# Shaping a nanobody against a helical face of Gam-like protein

A proline set within a helical stretch marks this site on the Gam-like protein of *Leptospira interrogans*. Around it, aliphatic side chains mingle with polar and acidic ones. The binder is a nanobody, altered in successive trials and compared each time with the working design, the best so far. All structures and outcomes here are computed predictions, not measurements.

Target sequence: MFGNVDTVRERFALSEKQLDEISKINEKHKKEHLKWLQKISPIEIKLEGLLMEPNVDLVKIRKLLVEIGKYSAEIRINQISHRLAIEKVLTQDQKSKIKEQRPESKFPVNLFSPERIILPIQGILH

Starting nanobody: QVQLVESGGGVVQTGDSLMLSCTVSGHTSDILVMGWFRQTPRKQREFVAAISWTDGKAIYGNSVKGRFTVSRDNAKNMVYLRMNSLKPEDTAVYFCAVIRQYPFSIIRESSYDYWGQGTQVTVSS

Residues are numbered sequentially along each chain, without an antibody numbering scheme. Mutations always belong to the binder.

## Trial 1: Phe104→Met

Phe104, in CDR3, lies against target Ile40 and Glu44. The model suggests that methionine leaves affinity where it was, so the starting design stays. Met104 keeps only the Glu44 contact, implying that the aromatic ring contributes little.

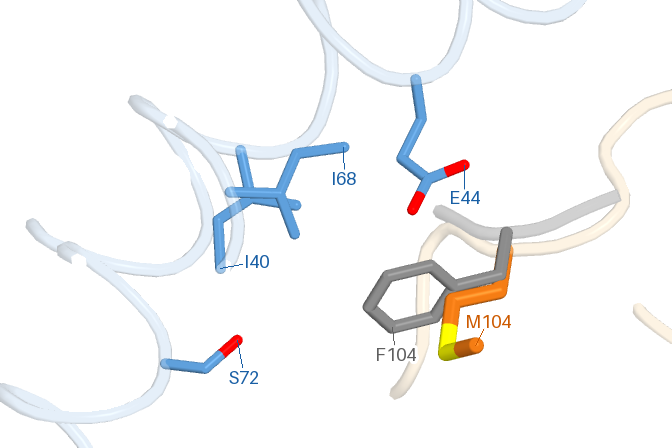
Phe104→Met near target Ile40 and Glu44, with the old side chain gray, the new one orange and target residues blue. Only one of the repeated predictions is pictured each time, with dashes for its possible hydrogen bonds; the text counts only contacts that most of the models share.

## Trial 2: Pro103→Asn

Pro103 of CDR3 rests on target Leu37, Ile40 and Ser41. Asparagine is likely a setback and is dropped. It finds no lasting contact, and binder Tyr102 takes up Leu37 and Ile40. Proline's compact, rigid ring may both suit this largely nonpolar patch and hold the loop in shape.

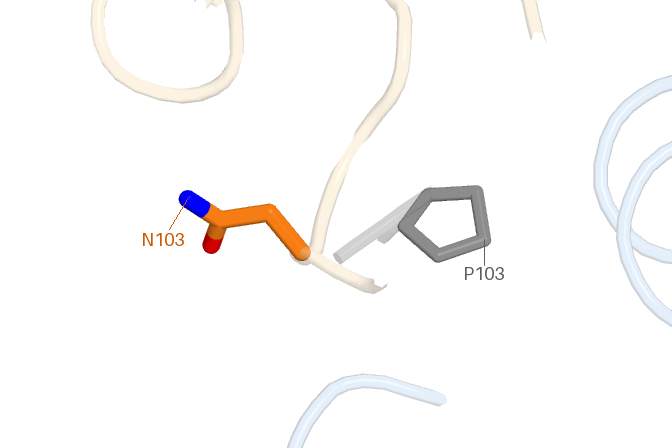
Pro103→Asn, with the old binder superposed on the new pose and no target residue near enough to draw.

## Trial 3: Lys57→Thr

Lys57, in CDR2, only grazes target Ile45. The threonine variant is predicted to bind more strongly, and it becomes the working design. Thr57 settles against target Pro42, Ile45 and Lys46, while the backbone of binder Ile106 gains a hydrogen bond to target Glu48. A short, branched side chain probably fits better here, and it removes a positive charge near Lys46.

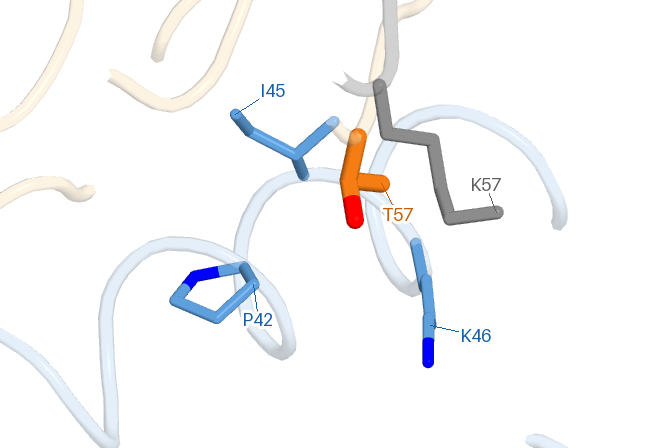
Lys57→Thr beside target Pro42, Ile45 and Lys46.

## Trial 4: Ile59→Phe

Ile59 of CDR2 spans target Ile45, Glu48, Gly49 and Met52. The model suggests that phenylalanine leaves affinity far lower, and isoleucine stays. The ring loses Ile45, and binder Ile106 loses its hydrogen bond. Although glycine leaves a hollow on the helix, a broad ring seems to fit it poorly.

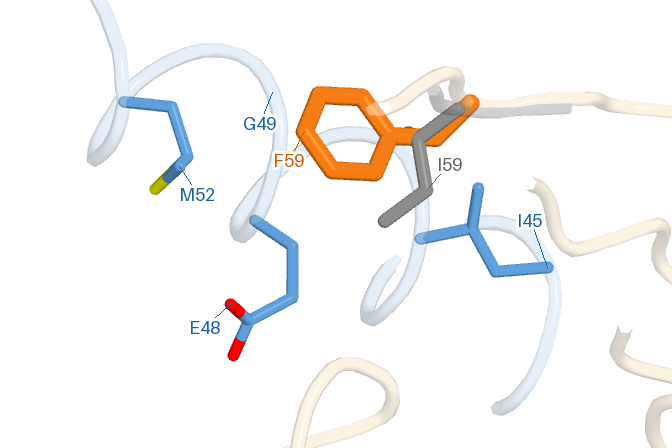
Ile59→Phe against target Ile45, Glu48, Gly49 and Met52.

## Trial 5: Phe104→Thr + Ser105→Arg

In the working design, Phe104 merely brushes target Glu44, and its CDR3 neighbor Ser105 brushes Glu48. The pair of mutations is likely an improvement and is carried forward. Thr104 lightly touches Glu44, Arg105 lightly touches both glutamates, and binder Ile106 loses its hydrogen bond. These contacts do not explain the gain. A positive charge near the acids may help, but neither mutation can be credited alone.

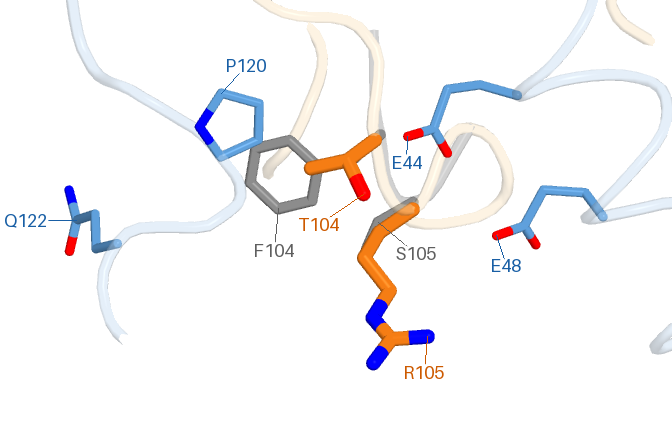
Phe104→Thr + Ser105→Arg near target Glu44 and Glu48.

## Trial 6: Ser29→Gly

Ser29, in CDR1, skims target Leu34 and Gln38. The glycine variant is expected to bind on par with the working design, which is retained. Gly29 still skims Leu34, and the serine side chain appears dispensable at this edge.

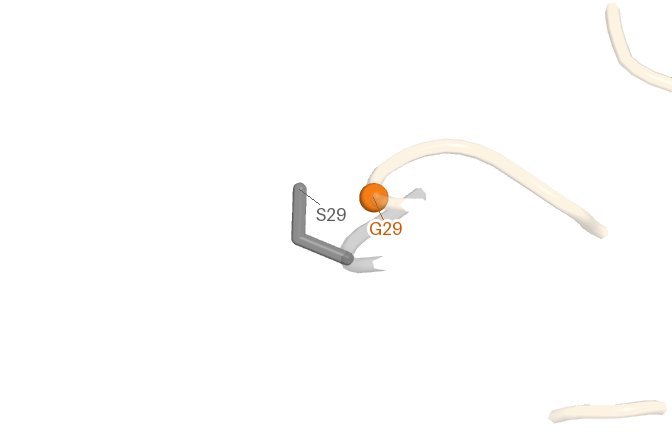
Ser29→Gly, with no target residue near enough to draw.

## Trial 7: Ile106→Lys

Ile106 of CDR3 sits against target Ile45 and Glu48. The model suggests that lysine lowers affinity, so it is set aside. Lys106 makes no persistent contact. Binder Ile107 picks up target Glu44 and Ile45, and binder Arg108 forms a salt bridge with Glu48, but these apparently cannot replace the lost nonpolar packing.

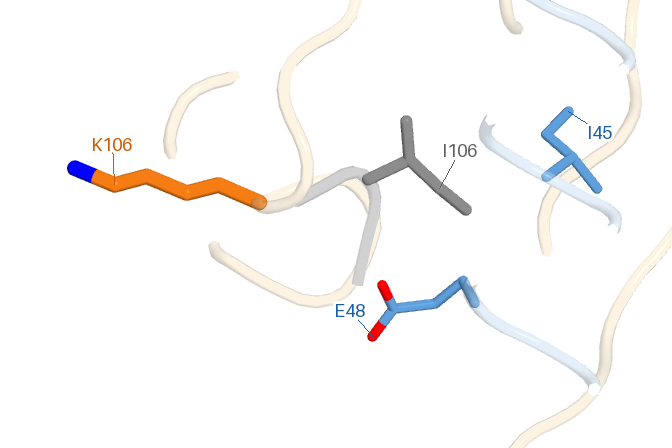
Ile106→Lys near target Ile45 and Glu48.

## Trial 8: Thr57→Lys + Arg105→Ser

Thr57 contacts target Pro42, Ile45 and Lys46, while Arg105 lies loosely by Glu44 and Glu48. Restoring both starting residues is likely a setback, and the working design stands. Lys57 again only grazes Ile45, and Ser105 remains loosely near the glutamates. The lost threonine packing is a plausible cause, given trial 3, though the arginine may matter too.

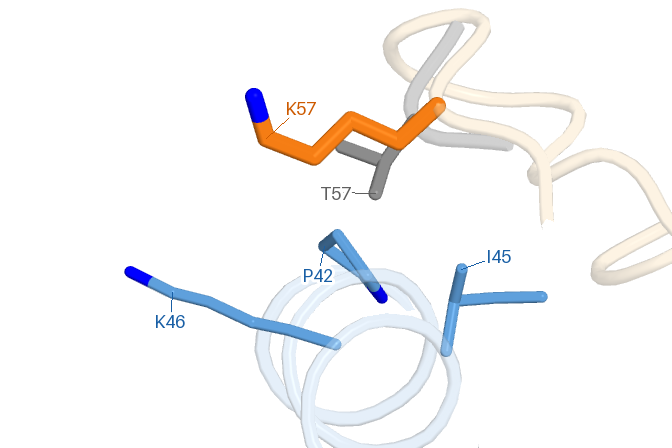
Thr57→Lys beside target Pro42, Ile45 and Lys46.

## Trial 9: Ile31→Val + Thr57→Lys

Ile31 of CDR1 has no regular target contact, whereas Thr57 meets target Pro42, Ile45 and Lys46. This variant is predicted to bind more weakly and is discarded. Val31 likewise stays clear of the target, and Lys57 touches only the like-charged Lys46. Position 57 is again the likelier cause, although an indirect effect of valine remains possible.

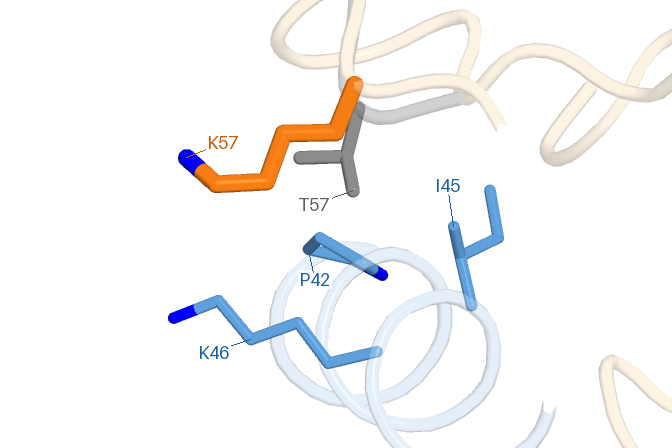
Thr57→Lys near target Pro42, Ile45 and Lys46.

## Trial 10: Ser29→His + Ile107→Ala

Ser29 skims target Leu34 and Gln38, and Ile107 of CDR3 leans on Glu48. The model suggests that the pair leaves affinity about the same, so neither is adopted. Each new residue keeps its predecessor's contacts, and binder Pro103 replaces Tyr102 on target Leu37. Both positions seem tolerant, unless opposing effects cancel.

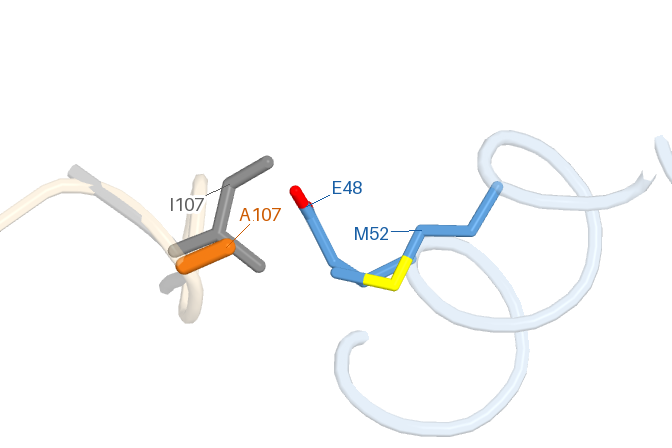
Ile107→Ala near target Glu48 and Met52.

## Trial 11: Tyr102→Lys + Pro103→Tyr

In CDR3, Tyr102 covers target Leu37 and Ile40, and Pro103 meets Ser41. Replacing them is likely a large setback, and both original residues stay. Lys102 hardly reaches Leu37, Tyr103 lies against Glu44, and binder Arg105 closes on Glu48. Uncovering the nonpolar patch and losing proline's rigidity may both contribute.

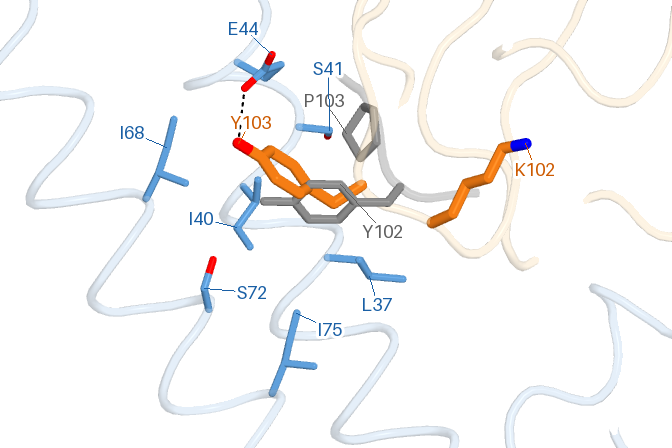
Tyr102→Lys + Pro103→Tyr near target Leu37, Ile40, Ser41 and Glu44.

## Trial 12: Asp30→Leu + Leu32→Gln

In CDR1, Asp30 touches target Leu34, and Leu32 nestles against Leu37 and Gln38. The variant is expected to bind far more weakly and is not kept. Leu30 adds target Leu119, and binder Ser52 gains a hydrogen bond to Ser41. However, Gln32 loses Gln38, and binder Ile106 trades Glu48 for Glu44. A polar amide may sit badly against Leu37, but the two mutations cannot be separated.

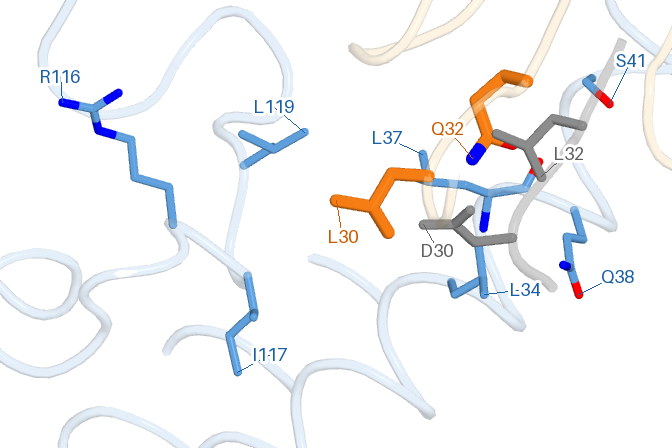
Asp30→Leu + Leu32→Gln near target Leu34, Leu37, Gln38 and Leu119.

## Trial 13: Val33→Leu

Val33 of CDR1 abuts target Ile45. The model suggests that leucine leaves affinity lower than before, so valine stays. Leu33 touches the same residue, and the contacts offer no explanation. The longer side chain may crowd a snug space.

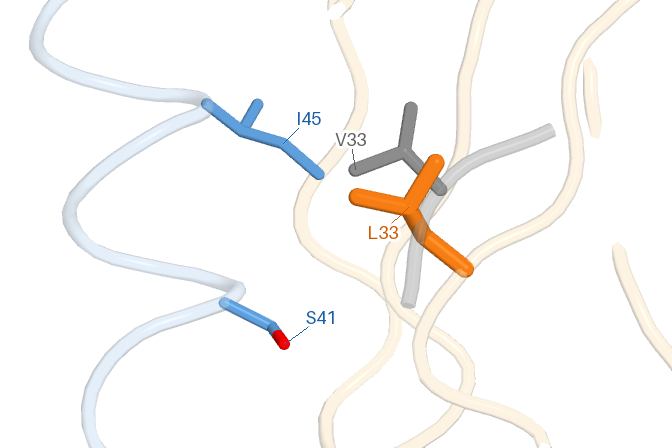
Val33→Leu beside target Ser41 and Ile45.

## Trial 14: Tyr102→His + Thr104→Ile

Tyr102 lies on target Leu37 and Ile40, while Thr104 brushes Glu44. The combination is likely a wash and is not adopted. His102 has no stable contact, and Ile104 just reaches target Glu44 and Gly123. Tyrosine's packing thus seems expendable, unless isoleucine compensates, which hints that losing proline mattered more in trial 11.

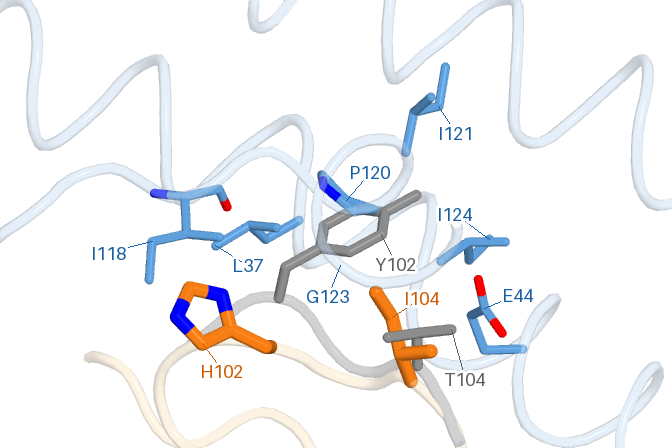
Tyr102→His + Thr104→Ile near target Leu37, Glu44 and Gly123.

## Trial 15: Ser52→Ala + Thr54→Ser

In CDR2, Ser52 rests on target Pro42, and Thr54 lightly touches Gln38 and Ser41. The variant is predicted to bind more strongly and becomes the working design. Ala52 keeps the Pro42 contact, while Ser54 presses against Gln38 and hydrogen-bonds to its backbone. The backbone of binder Ile31 also gains a hydrogen bond to Gln38. Smaller side chains may permit a closer approach, though the credit belongs to the pair.

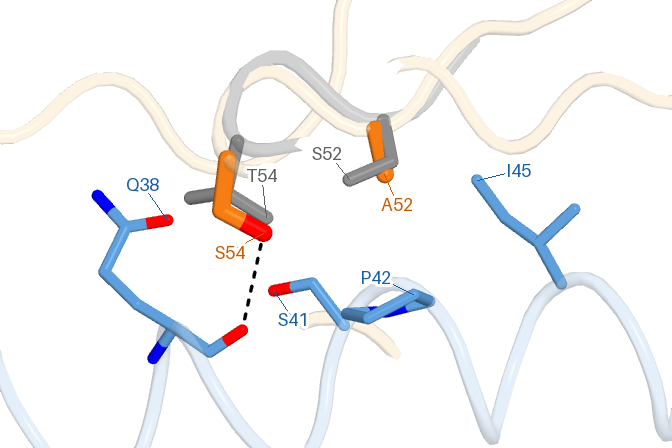
Ser52→Ala + Thr54→Ser near target Gln38, Ser41 and Pro42.

## The resulting design

The best design carries Ser52→Ala + Thr54→Ser + Lys57→Thr + Phe104→Thr + Ser105→Arg. It is predicted to bind far better than the starting nanobody, with a confidently modelled interface. In this model, binder Thr104 hydrogen-bonds to target Glu44, Tyr102 lies against target Ile118 and Leu119, and Asp30 sits near the like-charged target Glu115.

Final nanobody: QVQLVESGGGVVQTGDSLMLSCTVSGHTSDILVMGWFRQTPRKQREFVAAIAWSDGTAIYGNSVKGRFTVSRDNAKNMVYLRMNSLKPEDTAVYFCAVIRQYPTRIIRESSYDYWGQGTQVTVSS

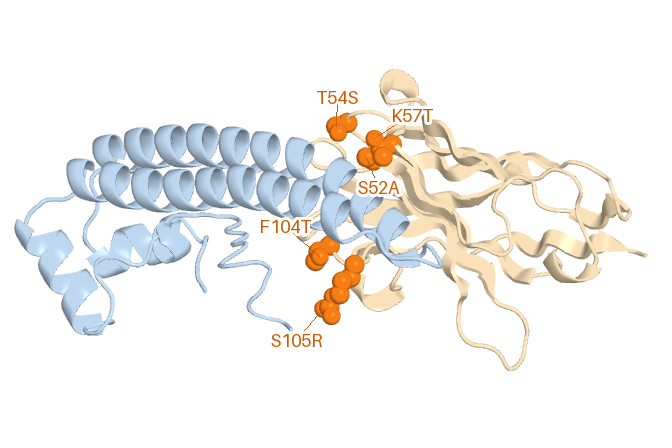
The final complex, with the target pale blue, the binder pale orange and side chains differing from the start as orange spheres.

## What this target wants

The predictions favor compact side chains fitted closely to the helix. Target Ile45 is the hub, surrounded by binder Val33, Thr57, Ile59 and Ile106. Binder Pro103 and probably Leu32 suit the patch around target Leu37. Small residues at binder positions 52 and 54 are favored together near target Pro42 and Gln38, as is the Thr104 and Arg105 pairing beside the target's glutamates. Binder positions 29, 104 and 107 appear to tolerate variety.

The predictions disfavor enlarging binder Val33 or Ile59, placing lysine at 57 or 106, replacing Pro103, and changing Asp30 and Leu32 together. A new salt bridge or hydrogen bond is not expected to rescue a design that gives up close nonpolar packing.